User: The target is an Lrp/AsnC family transcriptional regulator from Methanomicrobiales.

Target sequence: MDEKDLLILQILEDNSRLSRDEMALMAELEPDEIERRIAALEEGGVIRNYTAVIDWDKAVNGEVAAIIDLKVNPERDYGYDRIADRISRFRQVKSLRLVTGVYDLQLMVTGRNMQEIARFVSEYIAPMDRIRETATHIIMRTYKEYGHSFMDRETTERIPYSL

Starting minibinder: PSPEEIRKALIAFYFVEGLINKEFQKKEGNDPEYEIVKAAAKEFMDTGNADEAVRLYKESPVAQKAFELQKSLSGDSRNL

Predicted starting complex, target first:
């Protein structure tokens, strides 16, 4: 993977609907070269999927979300991988990360309402043997997701920087 | 949901956090604080109705103490 591939990944992460001609101009490559590199990144599993960035706060009957921090006793010889695999199989789990600090695993989960999130944590997550502690943080508002601001850009352009 | 509905759900949610806290669960059976938290949390989880949790938060000094403990453990300083 070279610097052109990294640039293509950055462009796709920002807007994957750009035409190959537009991407070719930005990367200083031919359009056919862009397509060939994207295909290789897909085949190699660097590009896993394409999706939309959705502002669920604006969607009618949109979902609510929470961040769940877990303290976990690692499994002998397997560390966190087997419990992480088990947790990742729940459809409600939208992200799952091994993190540093006080907690070990951090999840993002969704539900139709806060009741569903409460039931999910209580019935499926907290009873797991290796989970020592949970801390759940309801997401009240999303300002930015996947690099895309959900705020009015005109109000943010005039924030001065010091020094 | 309206700001009022969000507030009620947050109150009930802190009772749920209390119910599933492993250190607090050690008090099961003989602690009126735990039984109040359990009742408020289970009603919200079973029905989605936060009204009983809100009532207990307002009317029961024991329930209010349990709520403030869980809210503090979560790092939440907001007034609800």
């Amino acid at each position: 993977m070279d610097e052109k591939d990294l640039l293509i990944l950055q462009i796709l992460e920002d807007n994957s609907r750009l035409s190959r001609d537009e991407m070719a101009l930005m990367a200083e490559l031919e359009p056919d070269e862009i397509e060939r590199r994207i295909a290789a990144l897909e085949e190699g599993g660097v590009i896993r999927n394409y999706t939309a960035v959705i502002d669920w706060d604006k969607a009618v009957n949109g979902e609510v979300a929470a961040i769940i921090d877990l303290k976990v006793n690692p499994e002998r010889d397997y560390g966190y991988d087997r419990i992480a695999d088990r947790i990742s199989r729940f459809r409600q789990v939208k992200s799952l990360r091994l993190v540093t600090g006080v907690y070990d695993l951090q999840l993002m989960v969704t539900g139709r309402n806060m009741q569903e999130i409460a039931r999910f944590v209580s019935e499926y997550i907290a009873p797991m043997d290796r989970i020592r502690e949970t801390a759940t943080h309801i997401i009240m508002r999303t300002y930015k997701e996947y690099g895309h601001s959900f705020m009015d850009r005109e109000t943010t352009e005039r924030i001065p920087y010091s020094l | 949901p309206s700001p009022e509905e969000i507030r009620k759900a947050l109150i009930a949610f802190y009772f749920v956090e209390g119910l599933i806290n492993k250190e607090f669960q050690k008090k099961e059976g003989n602690d009126p604080e735990y039984e109040i938290v359990k009742a408020a949390a289970k009603e919200f989880m079973d029905t989605g109705n936060a009204d009983e949790a809100v009532r207990l938060y307002k009317e029961s000094p024991v329930a209010q103490k349990a709520f403030e403990l869980q809210k503090s453990l979560s790092g939440d300083s907001r007034n609800l």

Expert: Every structure and outcome discussed here is computed, with no affinity measured.

User: What happens to predicted binding if we go with K22A?

Expert: It gets weaker. In the parent sequence, Lys22 in the binder's second helix hydrogen-bonds to the backbone of target Ala126. Alanine's side chain cannot do that, and the variant finds no reliable position on the target, suggesting that this bond helps anchor the binder.

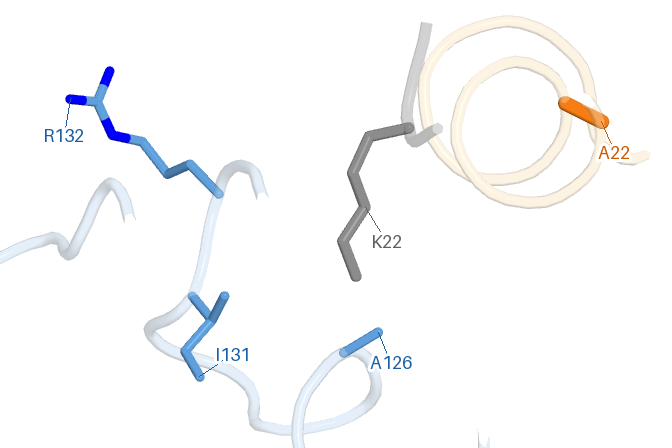
K22A overlaid on the parent's pose, with the old side chain gray, the new one orange, and target Ala126, Ile131 and Arg132 blue. Each close-up shows one of several predicted models, with close polar atoms joined by dashes; the description keeps to bonds found in a majority of the models.

User: With E17D, is the binder expected to become less sticky toward the target?

Expert: Yes, less sticky. Glu17, in the binder's first helix, lies against target Thr136 and hydrogen-bonds to it. Aspartate keeps the charge but is one carbon shorter, so it may fall short of that strand. How this variant docks is uncertain.

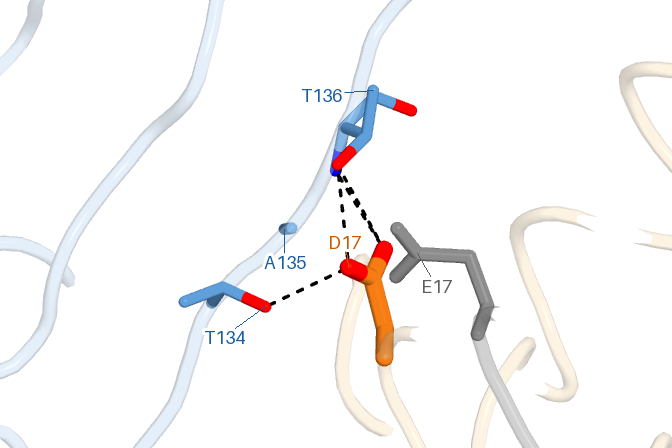
E17D beside target Thr134, Ala135 and Thr136.

User: Does M45G bring about stronger predicted binding than the parent sequence has?

Expert: No, it weakens, and no dependable complex emerges. Met45, in the binder's third helix, rests on Ala118, Arg119 and Ser122 of a target helix, and its backbone hydrogen-bonds to Arg119. Glycine removes the side chain covering that patch and may also loosen the binder's helix.

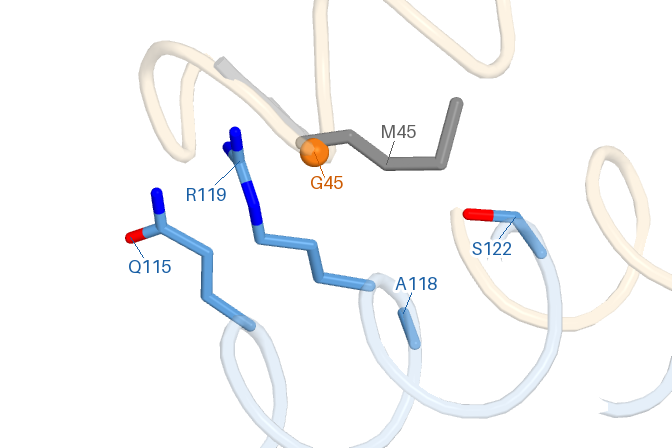
M45G near target Gln115, Ala118, Arg119 and Ser122.

User: And what does M45Q do to predicted binding?

Expert: It gets much weaker, again without a trustworthy binding arrangement. Glutamine is nearly as long as methionine but ends in a polar amide. The patch around target Ala118 probably needs nonpolar cover as well as reach.

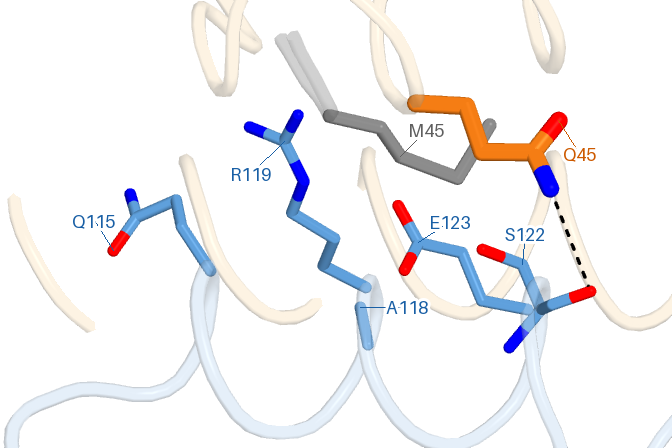
M45Q with target Gln115, Ala118, Arg119, Ser122 and Glu123.

User: Is the F13V variant predicted to be less sticky?

Expert: Yes. Phe13, in the binder's first helix, spans target Met114, Ala118, Thr136 and Ile138, bridging a helix and a strand. Valine is hydrophobic too, but likely too small to fill that space, and the variant's placement becomes unclear.

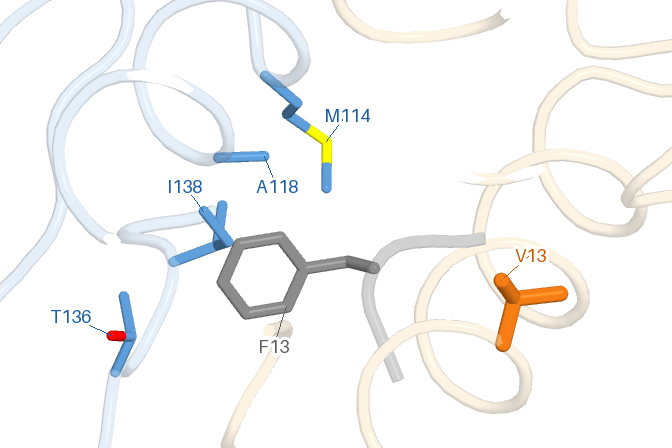
F13V superimposed on the parent's pose, among target Met114, Ala118, Thr136 and Ile138.

User: Does K42R give stronger binding in the prediction?

Expert: Yes, far stronger. Neither lysine nor arginine at this position in the binder's third helix touches the target consistently at this stage. Elsewhere, binder Glu17 gains packing and a hydrogen bond with target Thr134, and binder Gln70 bonds to Thr134's backbone, while binder Val16 leaves target Ala118. The binder may sit better against the strand, though the contacts don't reveal how arginine would cause that. This variant becomes the parent sequence.

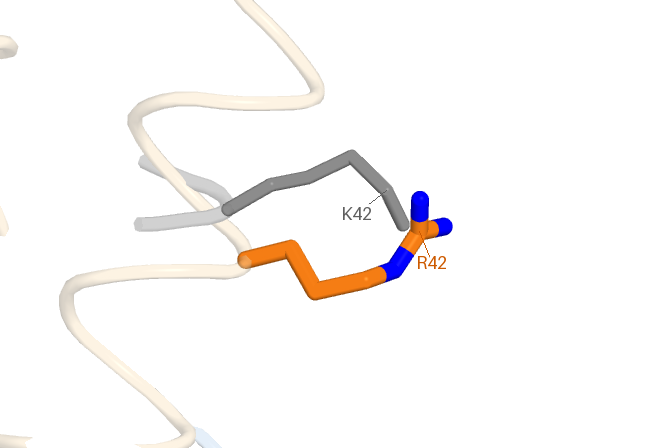
K42R, with no target residue near enough to show.

User: What is the forecast for binding if we add F13W?

Expert: Much weaker, with no convincing docked structure. In the current parent, binder Phe13 fits among target Met114, Ile117, Ala118, Thr136 and Ile138. Tryptophan's larger ring system probably crowds them. Together with the valine result, this suggests a space suited to phenylalanine's size.

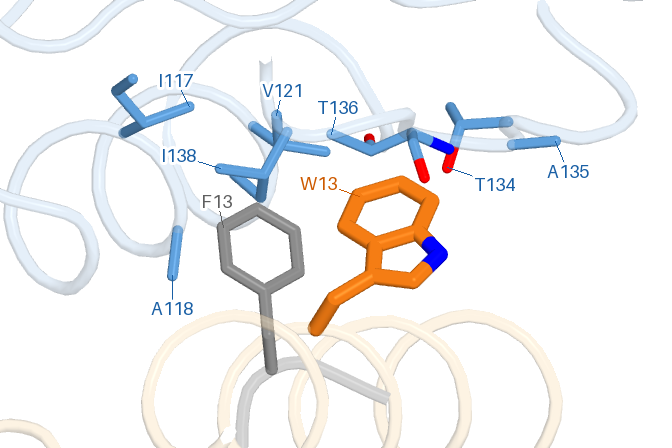
F13W placed on the parent's pose, with target Ile117, Ala118, Val121, Thr136 and Ile138 among the residues shown.

User: With M45W, should we expect a less sticky binder?

Expert: Yes, far less sticky, and its position on the target is unresolved. Methionine can bend to follow target Ala118, Arg119 and Ser122, whereas tryptophan is broad and rigid. Shape seems to matter here alongside nonpolar character.

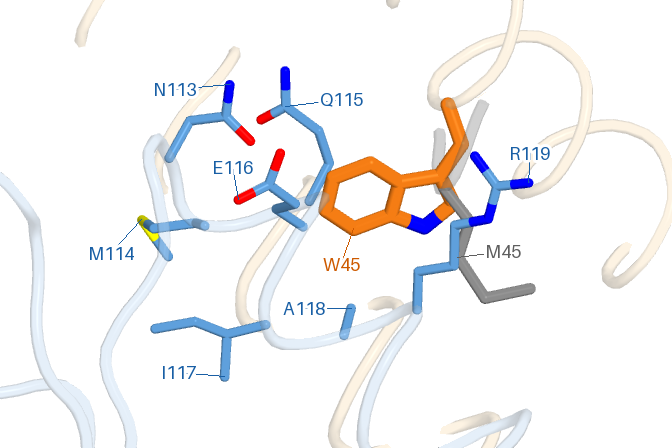
M45W overlaid on the parent's pose, beside target residues Asn113 through Arg119.

User: Does L73K strengthen modelled binding?

Expert: No, it weakens greatly. Leu73, in the binder's fifth helix, leans on target Glu133. Lysine replaces that packing with a salt bridge and keeps the backbone hydrogen bond to target Tyr103. Binder Asn21 also gains contacts with target Glu133 and Thr134. However, binder Leu10 loses target Met114, and binder Lys22 loses the backbone hydrogen bonds it has in this parent to target Met128 and Ile131. Those losses plausibly outweigh the new charge pair.

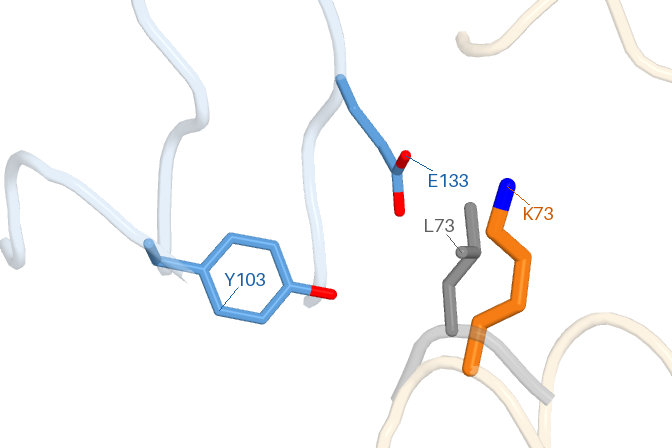
L73K next to target Tyr103 and Glu133.

User: How does predicted binding respond to M45L?

Expert: It gets weaker. Leucine still covers target Ala118, Arg119 and Ser122, and the backbones of binder Leu45 and Asp46 now hydrogen-bond to target Gln115. Binder Pro1 reaches target Val64, and binder Asn21 bonds to the backbone of target Thr134. But binder Glu17 stops packing against Thr134, and binder Leu73 leaves target Glu133. The branched side chain may shift the binder, compromising its fit along the strand.

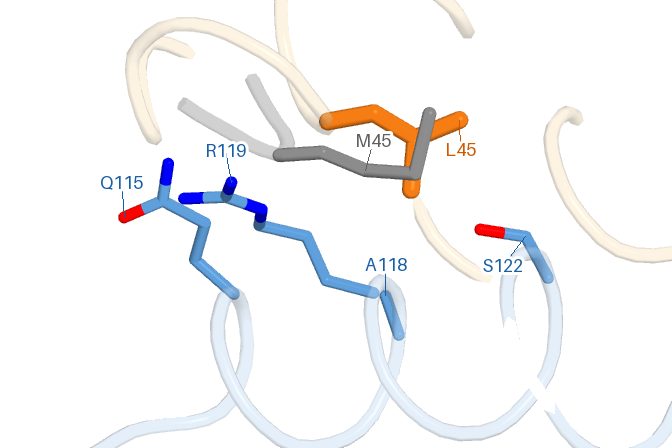
M45L with target Gln115, Ala118, Arg119 and Ser122.

User: Does S74V make the binder less sticky in the prediction?

Expert: No, it becomes stickier. Ser74, in the binder's fifth helix, only grazes target Ala135, Thr136 and His137. Valine settles against Ala135 and His137, likely because its methyl groups fill a gap that the small, polar serine leaves open. S74V joins K42R in the parent sequence.

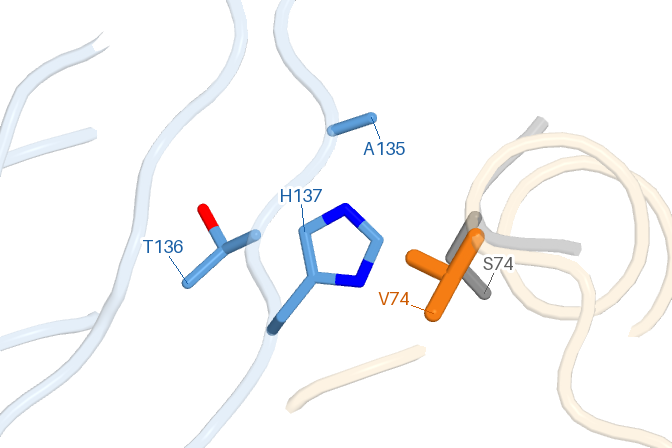
S74V beside target Ala135, Thr136 and His137.

User: Is stronger binding expected from E17M?

Expert: No, binding is predicted to weaken. Binder Glu17 now lies along target Thr134, Ala135 and Thr136, hydrogen-bonding to both threonines and to Thr136's backbone. Methionine gives up those bonds and packs against target Ala118, Val121 and Thr136. Binder Gln70 also switches its bond from Thr134's backbone to Thr136's, and binder Leu10 loses target Ile138. With aspartate also faring worse, this position appears to need both reach and hydrogen-bonding ability.

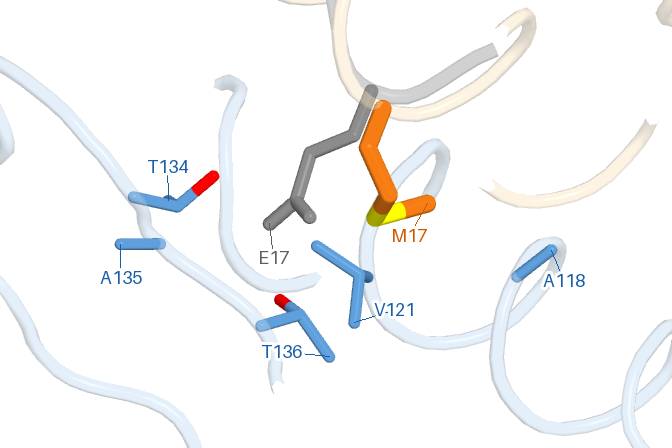
E17M among target Ala118, Val121, Thr134, Ala135 and Thr136.

User: What happens to computed binding with A9I?

Expert: It gets much weaker. Position 9, in the binder's first helix, touches target Met114 as either alanine or isoleucine, but the variant loses the contact between binder Leu10 and Met114. The extra bulk may hold the helix away from a surface that alanine lets it approach closely.

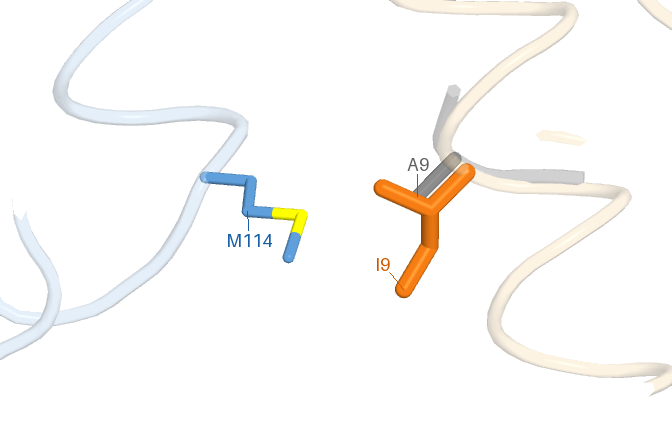
A9I against target Met114.

User: With Q70H, is the binder modelled as less sticky?

Expert: Yes, less sticky. Gln70, in the binder's fifth helix, hydrogen-bonds to the backbone of target Thr134. Histidine instead bonds to the backbone of target Thr136 and rests against that residue. The flexible amide may suit this strand better than a rigid ring. E17M also moves this bond to Thr136 and fares worse, hinting that Thr134 is the preferable partner.

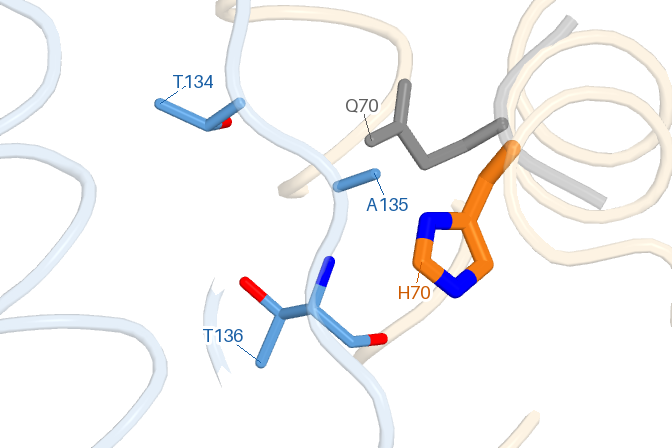
Q70H alongside target Thr134, Ala135 and Thr136.

User: Does Y57R lead to stronger predicted binding than the parent's?

Expert: Yes, stronger binding is predicted. Position 57, in the binder's fourth helix, has no lasting contact with the target as tyrosine or arginine. Binder Glu17 gains packing against target Val121, so the effect may be indirect, but the contacts leave the cause open. The mutation is kept.

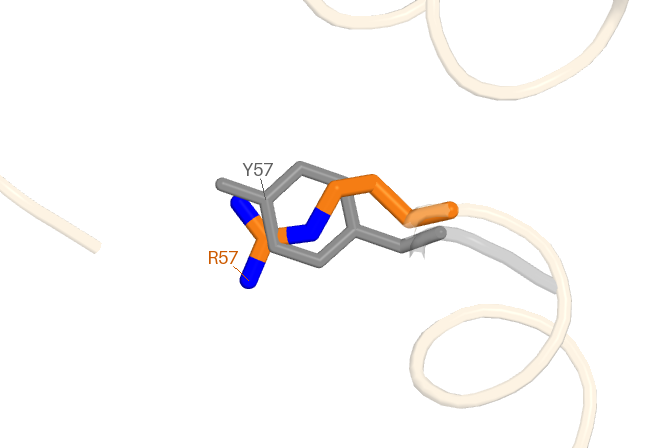
Y57R, with no target residue within drawing range.

User: Which design comes out best overall?

Expert: The one combining K42R, Y57R and S74V. It is predicted to bind far better than the starting design, with a confidently modelled interface. In this complex, binder Arg42 does reach the target, forming a salt bridge with Glu123 while also lying near the like-charged Arg119.

Final sequence: PSPEEIRKALIAFYFVEGLINKEFQKKEGNDPEYEIVKAAAREFMDTGNADEAVRLRKESPVAQKAFELQKSLVGDSRNL

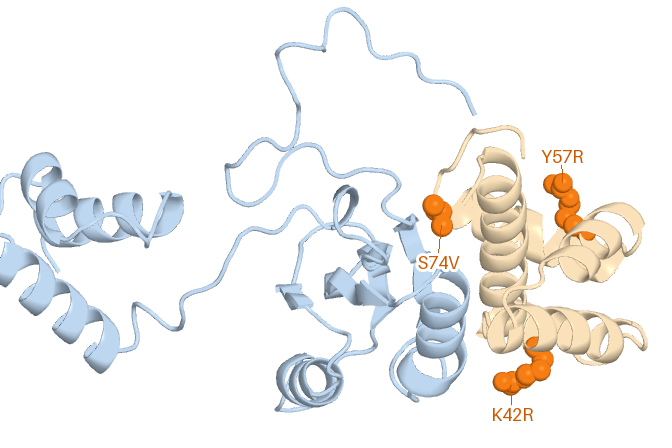
The whole final complex, with the target pale blue, the binder pale orange and the side chains that differ from the start as orange spheres.

User: What does this target want from a binder?

Expert: The predictions favor closely fitted nonpolar side chains against the target's helix and hydrogen bonds to the adjacent loop and strand.

On the binder, that means a small Ala9 at target Met114, a Phe13 ring bridging helix and strand, and a flexible, nonpolar Met45 over target Ala118, Arg119 and Ser122. Binder Leu10, Ile20 and Phe44 add packing, and Asp46 pairs with target Arg119, though these positions go untested.

For hydrogen bonds, the predictions favor a long, polar Glu17 reaching target Thr134 and Thr136, Gln70 meeting Thr134's backbone, and Lys22 engaging the backbone of target Ala126, Met128 and Ile131. Along the strand, they prefer nonpolar Leu73 on target Glu133 and Val74 on target Ala135 and His137. Arginine is favored at binder positions 42 and 57, for less clear reasons.

They argue against extra bulk at binder position 9, a smaller or larger residue at 13, a shorter or nonpolar one at 17, removing the lysine at 22, and histidine at 70. Every replacement tried for Met45 is disfavored, as is lysine at 73, even though it adds a salt bridge.